User: The target is a PqqD family protein from Lysobacter daejeonensis: MASNAHLSPDVRMQVTGTESVLLDLRSERYFGLNAVGTRVWQLLTANPSLQAAHQAVLQEYEVGADQLAQDMLTLVAQLAEAGLLTLDA

The starting nanobody, numbered sequentially along its chain: QVQLVESGGGLVQAGGSLRLSCAASRRTDSIKAMAWFRQAPGKEREFVAKIHRTFGLSTYGDSVKGRFTISRDNAEYLVYLQMDSLKPEDTAVYYCAASSRPRISSDLEDYDYWGQGTQVTVSS

Computed backbone of the complex, before any changes:
């Protein structure tokens, strides 16, 4: 969790309740996120640090630290593969 | 072993809507993602939509262009496909699939469990 995630400036988020839809203006593709996923995206909008987002989610949700870290790395890899963010090496 | 059971298929006129459901025969923590695929006669099975368990990341095939919505209930093992603005090209057998892998994928080979399919027919 030492990496930064830089969200694409071409992605628009529309929140409905606690969940969201992401629209990538470049590809015109849609993506959905549940409440926890939406919160992660919002945290990364404010601060690109994955470590900071991980700590914030741990304080807000009842989840295990190691499992959350693995799940967040998987999510970020999938979002990067889809072109919605880039990771610093 | 997990069995997936699709329901909600049928005949509908173009422009109409239909909602498919997929239920797992039993709950298992190993299922990480669920998806819908479809296969029209004479064509390869095509990715329609997928949804990941933990963050609910959902993605869609290009052919559905925002007309379809994948969702699941709070039980996490019941998945829906809402199909709006249906076209004759959407006629196919729709299959529910599930993966125990953490990676969200549109590839058939990444899904471990498959339903028997439900027929959707869209008349012009």
């Amino acid at each position: 969790m030492a990496s930064n995630a830089h969200l694409s400036p071409d992605v628009r988020m529309q929140v409905t309740g606690t969940e969201s839809v992401l629209l990538d203006l470049r590809s015109e593709r849609y993506f959905g996120l549940n409440a926890v996923g939406t919160r992660v995206w919002q945290l990364l909008t404010a601060n690109p640090s994955l470590q900071a987002a991980h700590q914030a989610v741990l304080q807000e949700y009842e989840v295990g630290a190691d499992q959350l870290a693995q799940d967040m790395l998987t999510l970020v890899a999938q979002l990067a593969e889809a072109g919605l963010l880039t990771l610093d090496a | 072993q997990v069995q997936l059971v699709e329901s909600g298929g049928g005949l509908v006129q173009a422009g109409g809507s239909l909602r498919l459901s997929c239920a797992a025969s039993r709950r298992t923590d190993s299922i990480k993602a669920m998806a819908w695929f479809r296969q029209a006669p004479g064509k390869e099975r095509e990715f329609v939509a997928k949804i990941h368990r933990t963050f609910g990341l959902s993605t869609y095939g290009d052919s559905v262009k925002g007309r379809f919505t994948i969702s699941r209930d709070n039980a996490e093992y019941l998945v829906y496909l809402q199909m709006d603005s249906l076209k004759p090209e959407d006629t196919a057998v729709y299959y529910c699939a599930a993966s125990s892998r953490p990676r969200i994928s549109s590839d058939l080979e990444d899904y471990d469990y498959w339903g028997q399919g439900t027929q959707v027919t869209v008349s012009s």

Advisor: Every structure and binding verdict here comes from computation, not experiment.

User: The first variant swaps binder phenylalanine 55 to tyrosine and proline 102 to glutamate. In CDR2, Phe55 pairs backbones with target Asn34 and nestles among Val36, Gly37, Val40, Leu68, Asp71, Met72 and Leu75. In CDR3, Pro102 grazes target Thr74 and Gln78.

Advisor: It is predicted to bind far worse, with no reliable placement. The mostly greasy pocket may reject tyrosine's hydroxyl, though either swap could be responsible. The start remains the running best.

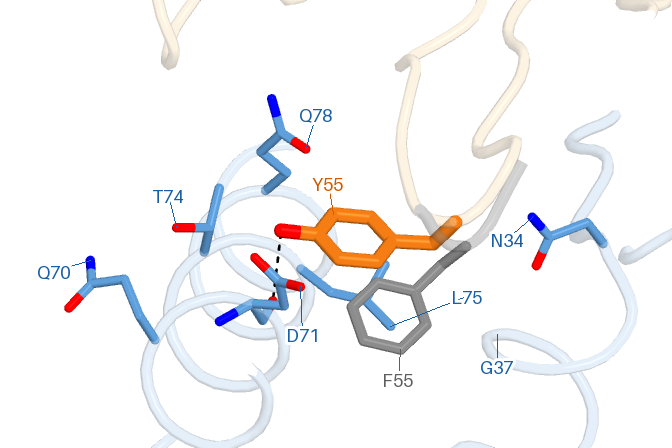
Phenylalanine 55 to tyrosine near target Asn34, Asp71 and Leu75, with the old side chain gray, the new orange and the target blue. Each close-up shows one of several predicted models, with close polar atoms joined by dashes; the text follows the consensus of the predictions, so the two can differ.

User: What about serine 58 to arginine and isoleucine 104 to tyrosine? Ser58 hydrogen-bonds to target Gly32's backbone; Ile104 brushes target Gln78.

Advisor: This comes out far behind in the prediction. Arg58 keeps the backbone pairing and gains a salt bridge to target Glu19, while Tyr104 rests against Gln78. Losing serine's side-chain bond may hurt, but the contacts hardly explain so large a drop.

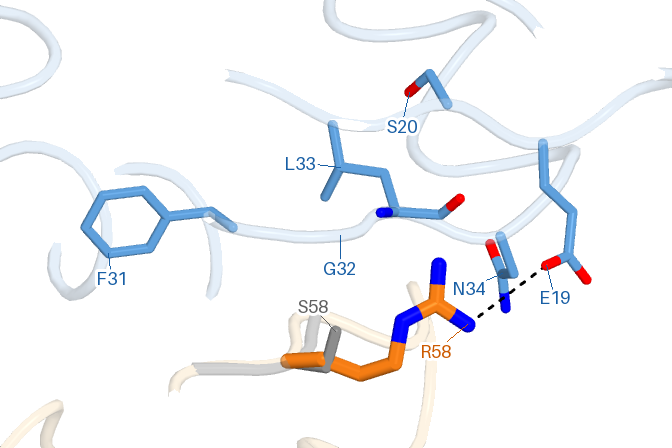
Serine 58 to arginine near target Glu19 and Gly32.

User: And glycine 56 to glutamine with isoleucine 104 to lysine? Gly56 skims target Gly32, Leu33 and Asn34.

Advisor: The pair is predicted to be strongly deleterious, and docking becomes uncertain. Glycine may permit a turn that other residues strain.

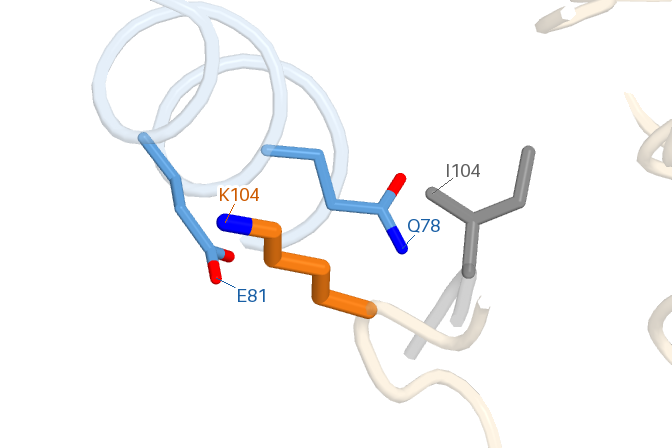
Isoleucine 104 to lysine, overlaid on the earlier pose, near target Gln78 and Glu81.

User: Next are phenylalanine 55 to glycine, glycine 56 to serine, isoleucine 104 to phenylalanine and leucine 108 to alanine. Leu108 has no steady target contact.

Advisor: The variant badly underperforms in silico, without a trustworthy pose. Removing the ring at 55 would empty the pocket, one plausible cause among four swaps.

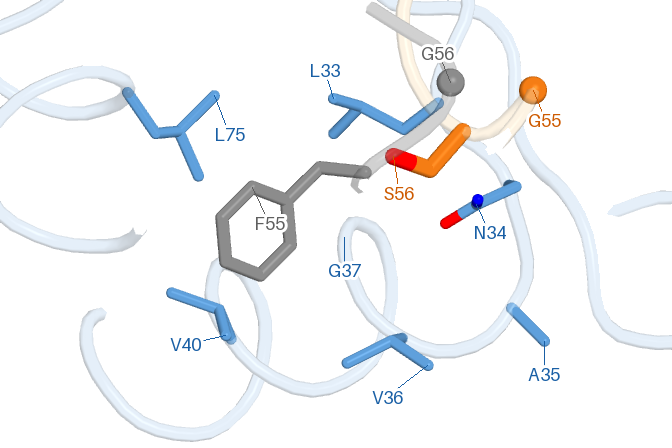
Phenylalanine 55 to glycine and glycine 56 to serine, overlaid on the earlier pose, near target Asn34 and Val36.

User: Suppose phenylalanine 55 to tyrosine, in the pocket, accompanies glycine 56 to alanine beside it?

Advisor: Predicted binding is far worse, and no dependable complex emerges. Even a hydroxyl and a methyl may crowd this turn.

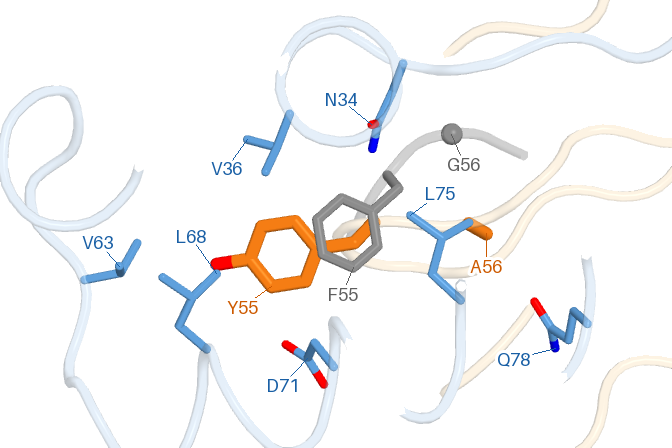
Phenylalanine 55 to tyrosine and glycine 56 to alanine near target Asn34 and Asp71.

User: How about phenylalanine 55 to methionine and leucine 57 to glutamate? Leu57 lies against target Leu33, Leu75 and Leu79.

Advisor: They fall far behind in the prediction, with no settled pose. A charge among three leucines is probably costly, and methionine lacks the ring's shape.

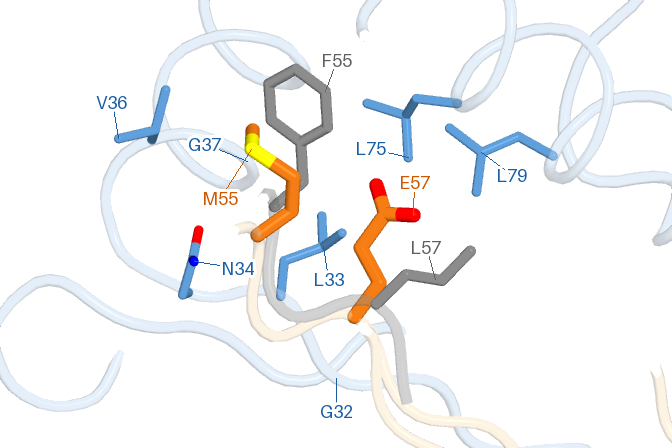
Phenylalanine 55 to methionine and leucine 57 to glutamate, overlaid on the earlier pose, near target Leu33 and Leu75.

User: Consider glycine 56 to serine, leucine 57 to tyrosine, serine 58 to asparagine and threonine 59 to proline. This stretch follows the target's strand, with Thr59 touching Phe31.

Advisor: The set is predicted to be highly deleterious, leaving placement unresolved. Proline may distort the strand pairing, and tyrosine brings a hydroxyl toward the leucines.

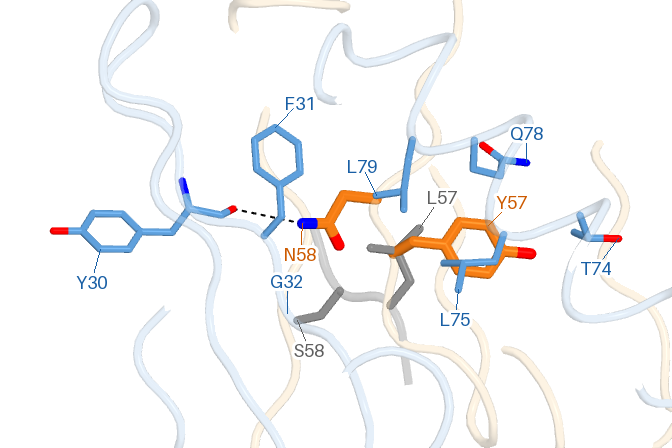
Leucine 57 to tyrosine and serine 58 to asparagine near target Phe31, Gly32 and Leu75.

User: Then threonine 54 to asparagine, glycine 56 to asparagine, leucine 57 to alanine and proline 102 to isoleucine? Thr54 hydrogen-bonds to target Asn34 and Asp71.

Advisor: This greatly underperforms in silico and finds no convincing pose. Alanine would cover less of the leucine patch, though the blame cannot be separated.

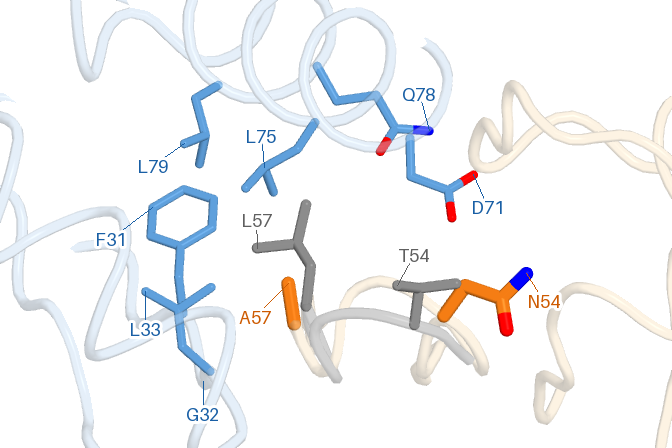
Leucine 57 to alanine and threonine 54 to asparagine, overlaid on the earlier pose, near target Asp71 and Leu75.

User: What of glycine 56 to phenylalanine and isoleucine 104 to lysine, both at lightly touching positions?

Advisor: They are predicted to bind much worse, with docking again uncertain. Sparse contact need not mean spare room at 56, although the lysine could contribute.

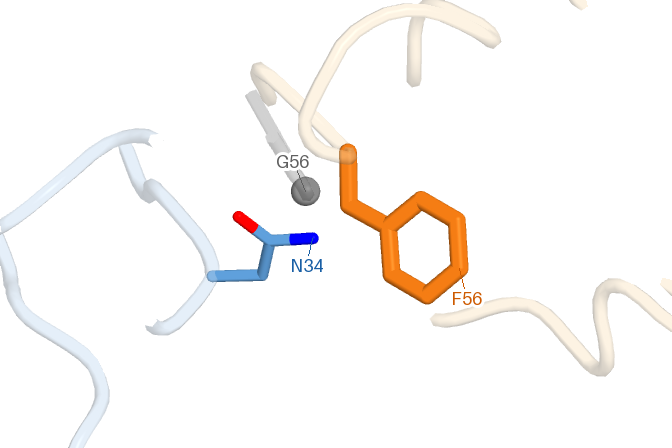
Glycine 56 to phenylalanine near target Asn34.

User: Now serine 58 to threonine, beside target Gly32, and serine 106 to threonine, which starts without steady contact?

Advisor: The variant comes out behind in the prediction. Thr58 keeps both Gly32 bonds and Thr106 stays uninvolved, but binder Thr54 loses its hydrogen bonds and Phe55 leaves target Val40. The loop seems to shift, at a cost that new contacts from binder Lys65 to target Glu28 and Tyr30 apparently cannot repay.

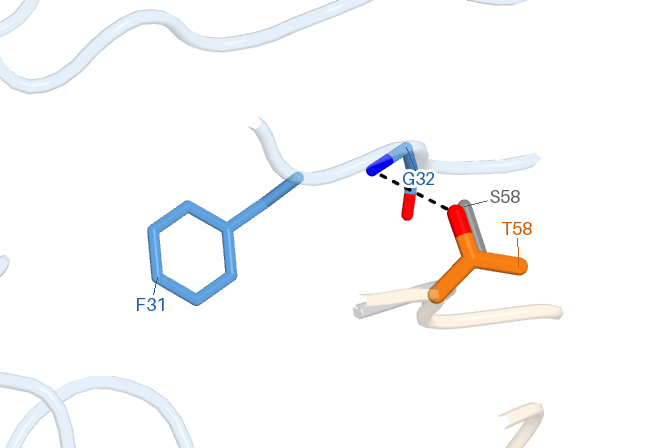
Serine 58 to threonine near target Phe31 and Gly32.

User: Take threonine 54 to asparagine, phenylalanine 55 to methionine, serine 58 to isoleucine and isoleucine 104 to histidine. The first three old residues all hydrogen-bond to the target.

Advisor: A far worse binder is predicted, with no credible placement. Altering the pocket anchor and two polar supports together probably unseats CDR2.

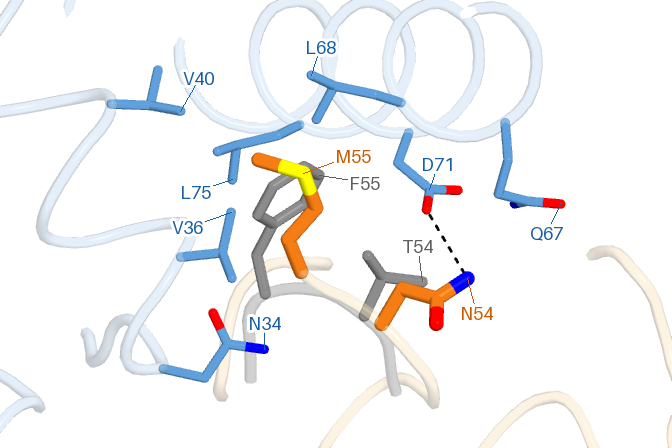
Phenylalanine 55 to methionine and threonine 54 to asparagine near target Asn34, Val40 and Asp71.

User: And phenylalanine 55 to valine, in the pocket, with isoleucine 104 to aspartate, near target Gln78?

Advisor: It lands far behind in the prediction, lacking a reliable pose. Valine is hydrophobic but probably too short to fill the pocket.

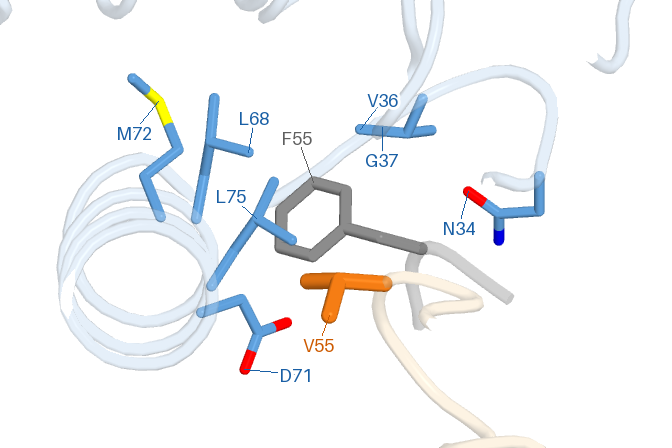
Phenylalanine 55 to valine near target Val36, Met72 and Leu75.

User: What happens with glycine 56 to tyrosine and serine 58 to tyrosine, both bordering target Gly32?

Advisor: Both together are predicted to be severely deleterious, and no clear pose forms. Two large rings may obstruct the backbones' close approach.

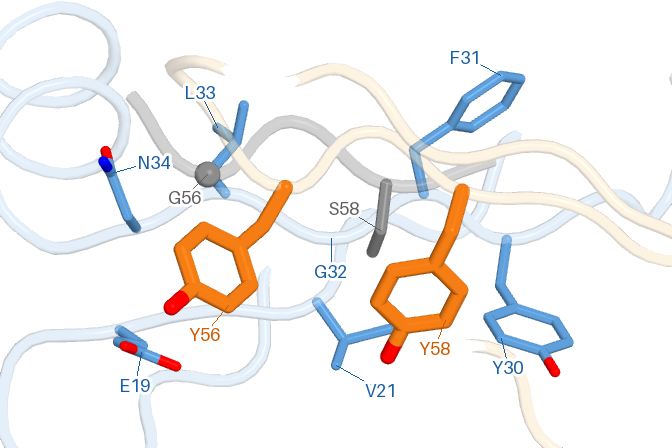
Serine 58 to tyrosine and glycine 56 to tyrosine near target Gly32 and Asn34.

User: How about phenylalanine 55 to glutamate and serine 58 to lysine, at the pocket and strand respectively?

Advisor: In silico it underperforms heavily, with placement uncertain. Burying a carboxylate near target Asp71 is likely unfavorable.

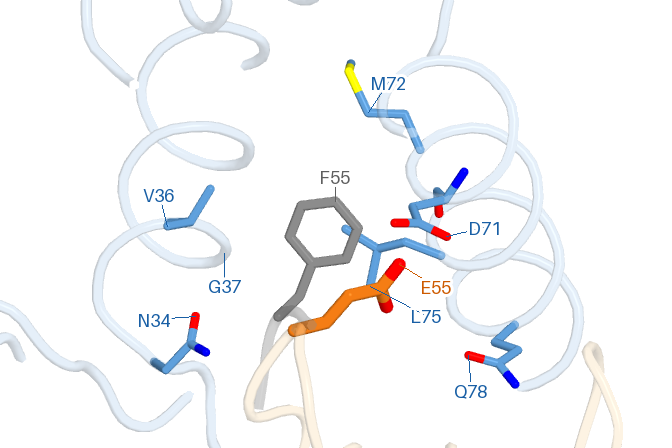
Phenylalanine 55 to glutamate, overlaid on the earlier pose, near target Asp71 and Leu75.

User: At those same contacts, phenylalanine 55 to tryptophan and serine 58 to arginine?

Advisor: This is predicted to bind far worse. The earlier Arg58 variant kept a defined pose and this one does not, hinting that tryptophan is too bulky.

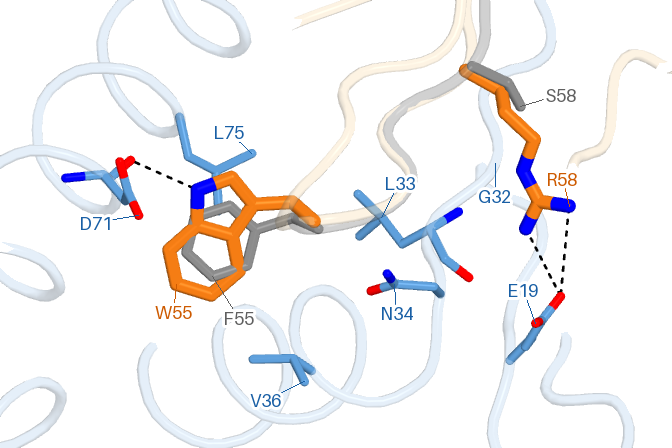
Phenylalanine 55 to tryptophan and serine 58 to arginine near target Glu19, Asn34 and Leu75.

User: Next come methionine 34 to threonine, serine 100 to glutamate, proline 102 to aspartate and isoleucine 104 to serine. Binder Met34, in CDR1, and Ser100 lack steady contacts; the others graze the target helix bearing Gln78.

Advisor: The variant comes out ahead in the prediction, and all four swaps enter the running best. Asp102 rests on target Thr74, Ser104 brushes Glu81, and the other two remain uninvolved. Small polar residues may suit this exposed helix face, but no swap earns individual credit.

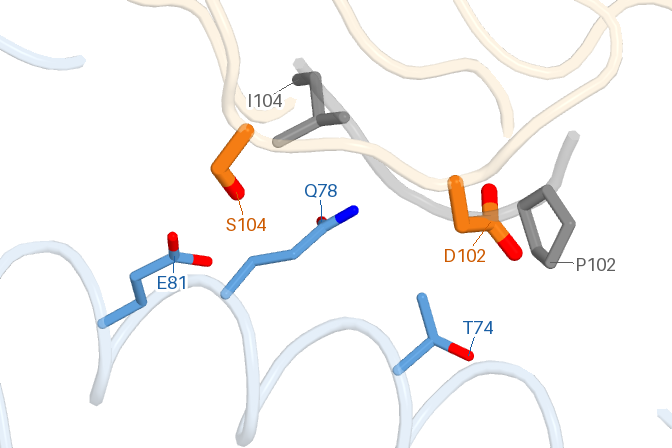
Proline 102 to aspartate and isoleucine 104 to serine near target Thr74, Gln78 and Glu81.

User: From there, leucine 57 to phenylalanine and tyrosine 111 to phenylalanine? Leu57 now touches target Phe31, Leu33, Leu75, Gln78 and Leu79; Tyr111 has no steady partner.

Advisor: The pair is predicted to be beneficial and joins the running best. Phe57 keeps those neighbors, perhaps filling the patch more fully, while Phe111 makes no steady contact. Binder Asp102 trades target Thr74 for a hydrogen bond to Gln78, though Thr54 and Ser58 each lose a hydrogen bond.

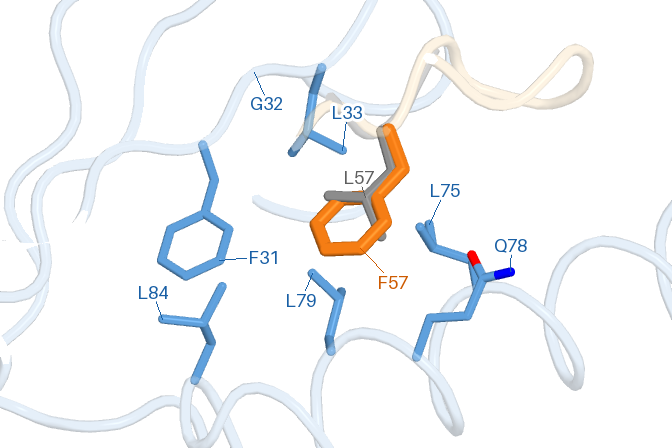
Leucine 57 to phenylalanine near target Phe31, Leu33, Leu75 and Leu79.

User: What about histidine 52 to glycine with serine 106 to threonine? His52 touches and hydrogen-bonds to target Gln78; Ser106 has no lasting contact.

Advisor: It outperforms the running best in silico and replaces it. Neither new residue steadily touches the target, but binder Lys50 now bonds to Gln78, and Thr54 regains its bonds to Asn34 and Asp71. Removing histidine may let CDR2 settle, though the swaps are not separated.

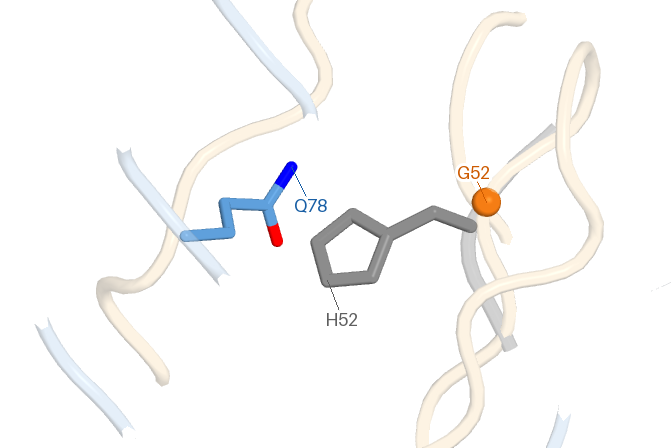
Histidine 52 to glycine near target Gln78.

User: And lysine 50 to isoleucine, phenylalanine 55 to isoleucine, threonine 59 to phenylalanine and serine 104 to glycine? The old residues contact target Gln78, the pocket, Phe31 and Glu81, respectively.

Advisor: Predicted binding is far worse, with no dependable pose, so none is kept. Two hydrogen-bonding side chains vanish along with the pocket's ring, and any of these losses could matter.

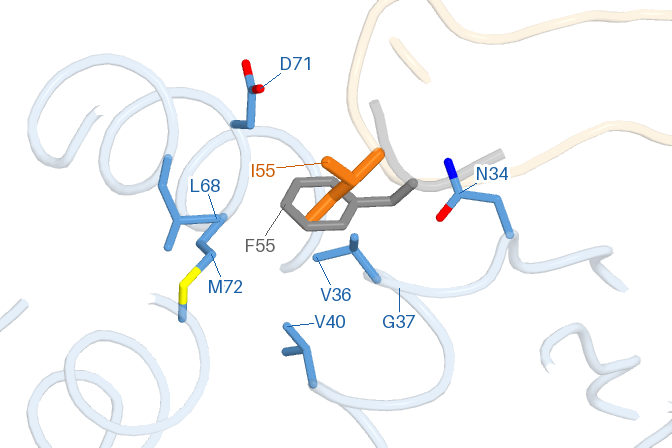
Phenylalanine 55 to isoleucine near target Val36, Val40 and Met72.

User: Which design is best overall, and what does this target want?

Advisor: The best carries Thr34, Gly52, Phe57, Glu100, Asp102, Ser104, Thr106 and Phe111, and is predicted to bind far better than the start: QVQLVESGGGLVQAGGSLRLSCAASRRTDSIKATAWFRQAPGKEREFVAKIGRTFGFSTYGDSVKGRFTISRDNAEYLVYLQMDSLKPEDTAVYYCAASERDRSSTDLEDFDYWGQGTQVTVSS

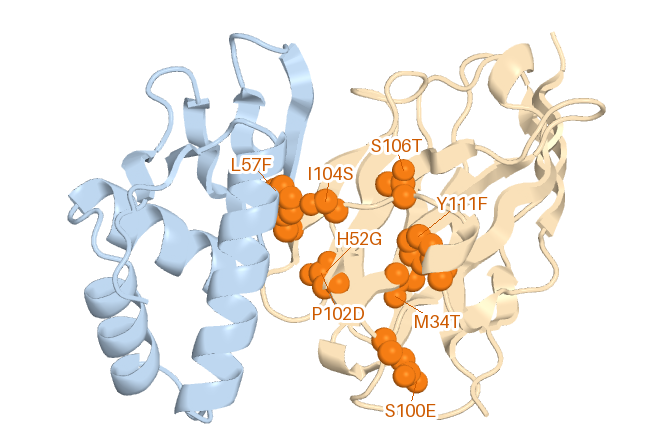
The final complex, with the target pale blue, the binder pale orange and changed side chains as orange spheres.

The predictions favor a hydrophobic CDR2 core: Phe55 in the pocket lined by target Val36, Val40, Leu68, Met72 and Leu75, and Phe57 against Phe31, Leu33, Leu75, Leu79 and Leu84. Around it, they favor glycine at binder positions 52 and 56, Thr54 bonding to target Asn34 and Asp71, and a small Ser58 pairing with target Gly32.

At the rim, they favor polar partners: binder Lys50 and Asp102 for target Gln78, Ser104 for Glu81, and framework Asp62 for Arg29. Binder Thr59 and Tyr60 cover target Phe31 and Tyr30.

They disfavor replacing Phe55 or Gly56, enlarging Ser58, and putting polar or tiny side chains at 57, although every such swap comes with others, so each individual preference remains an inference.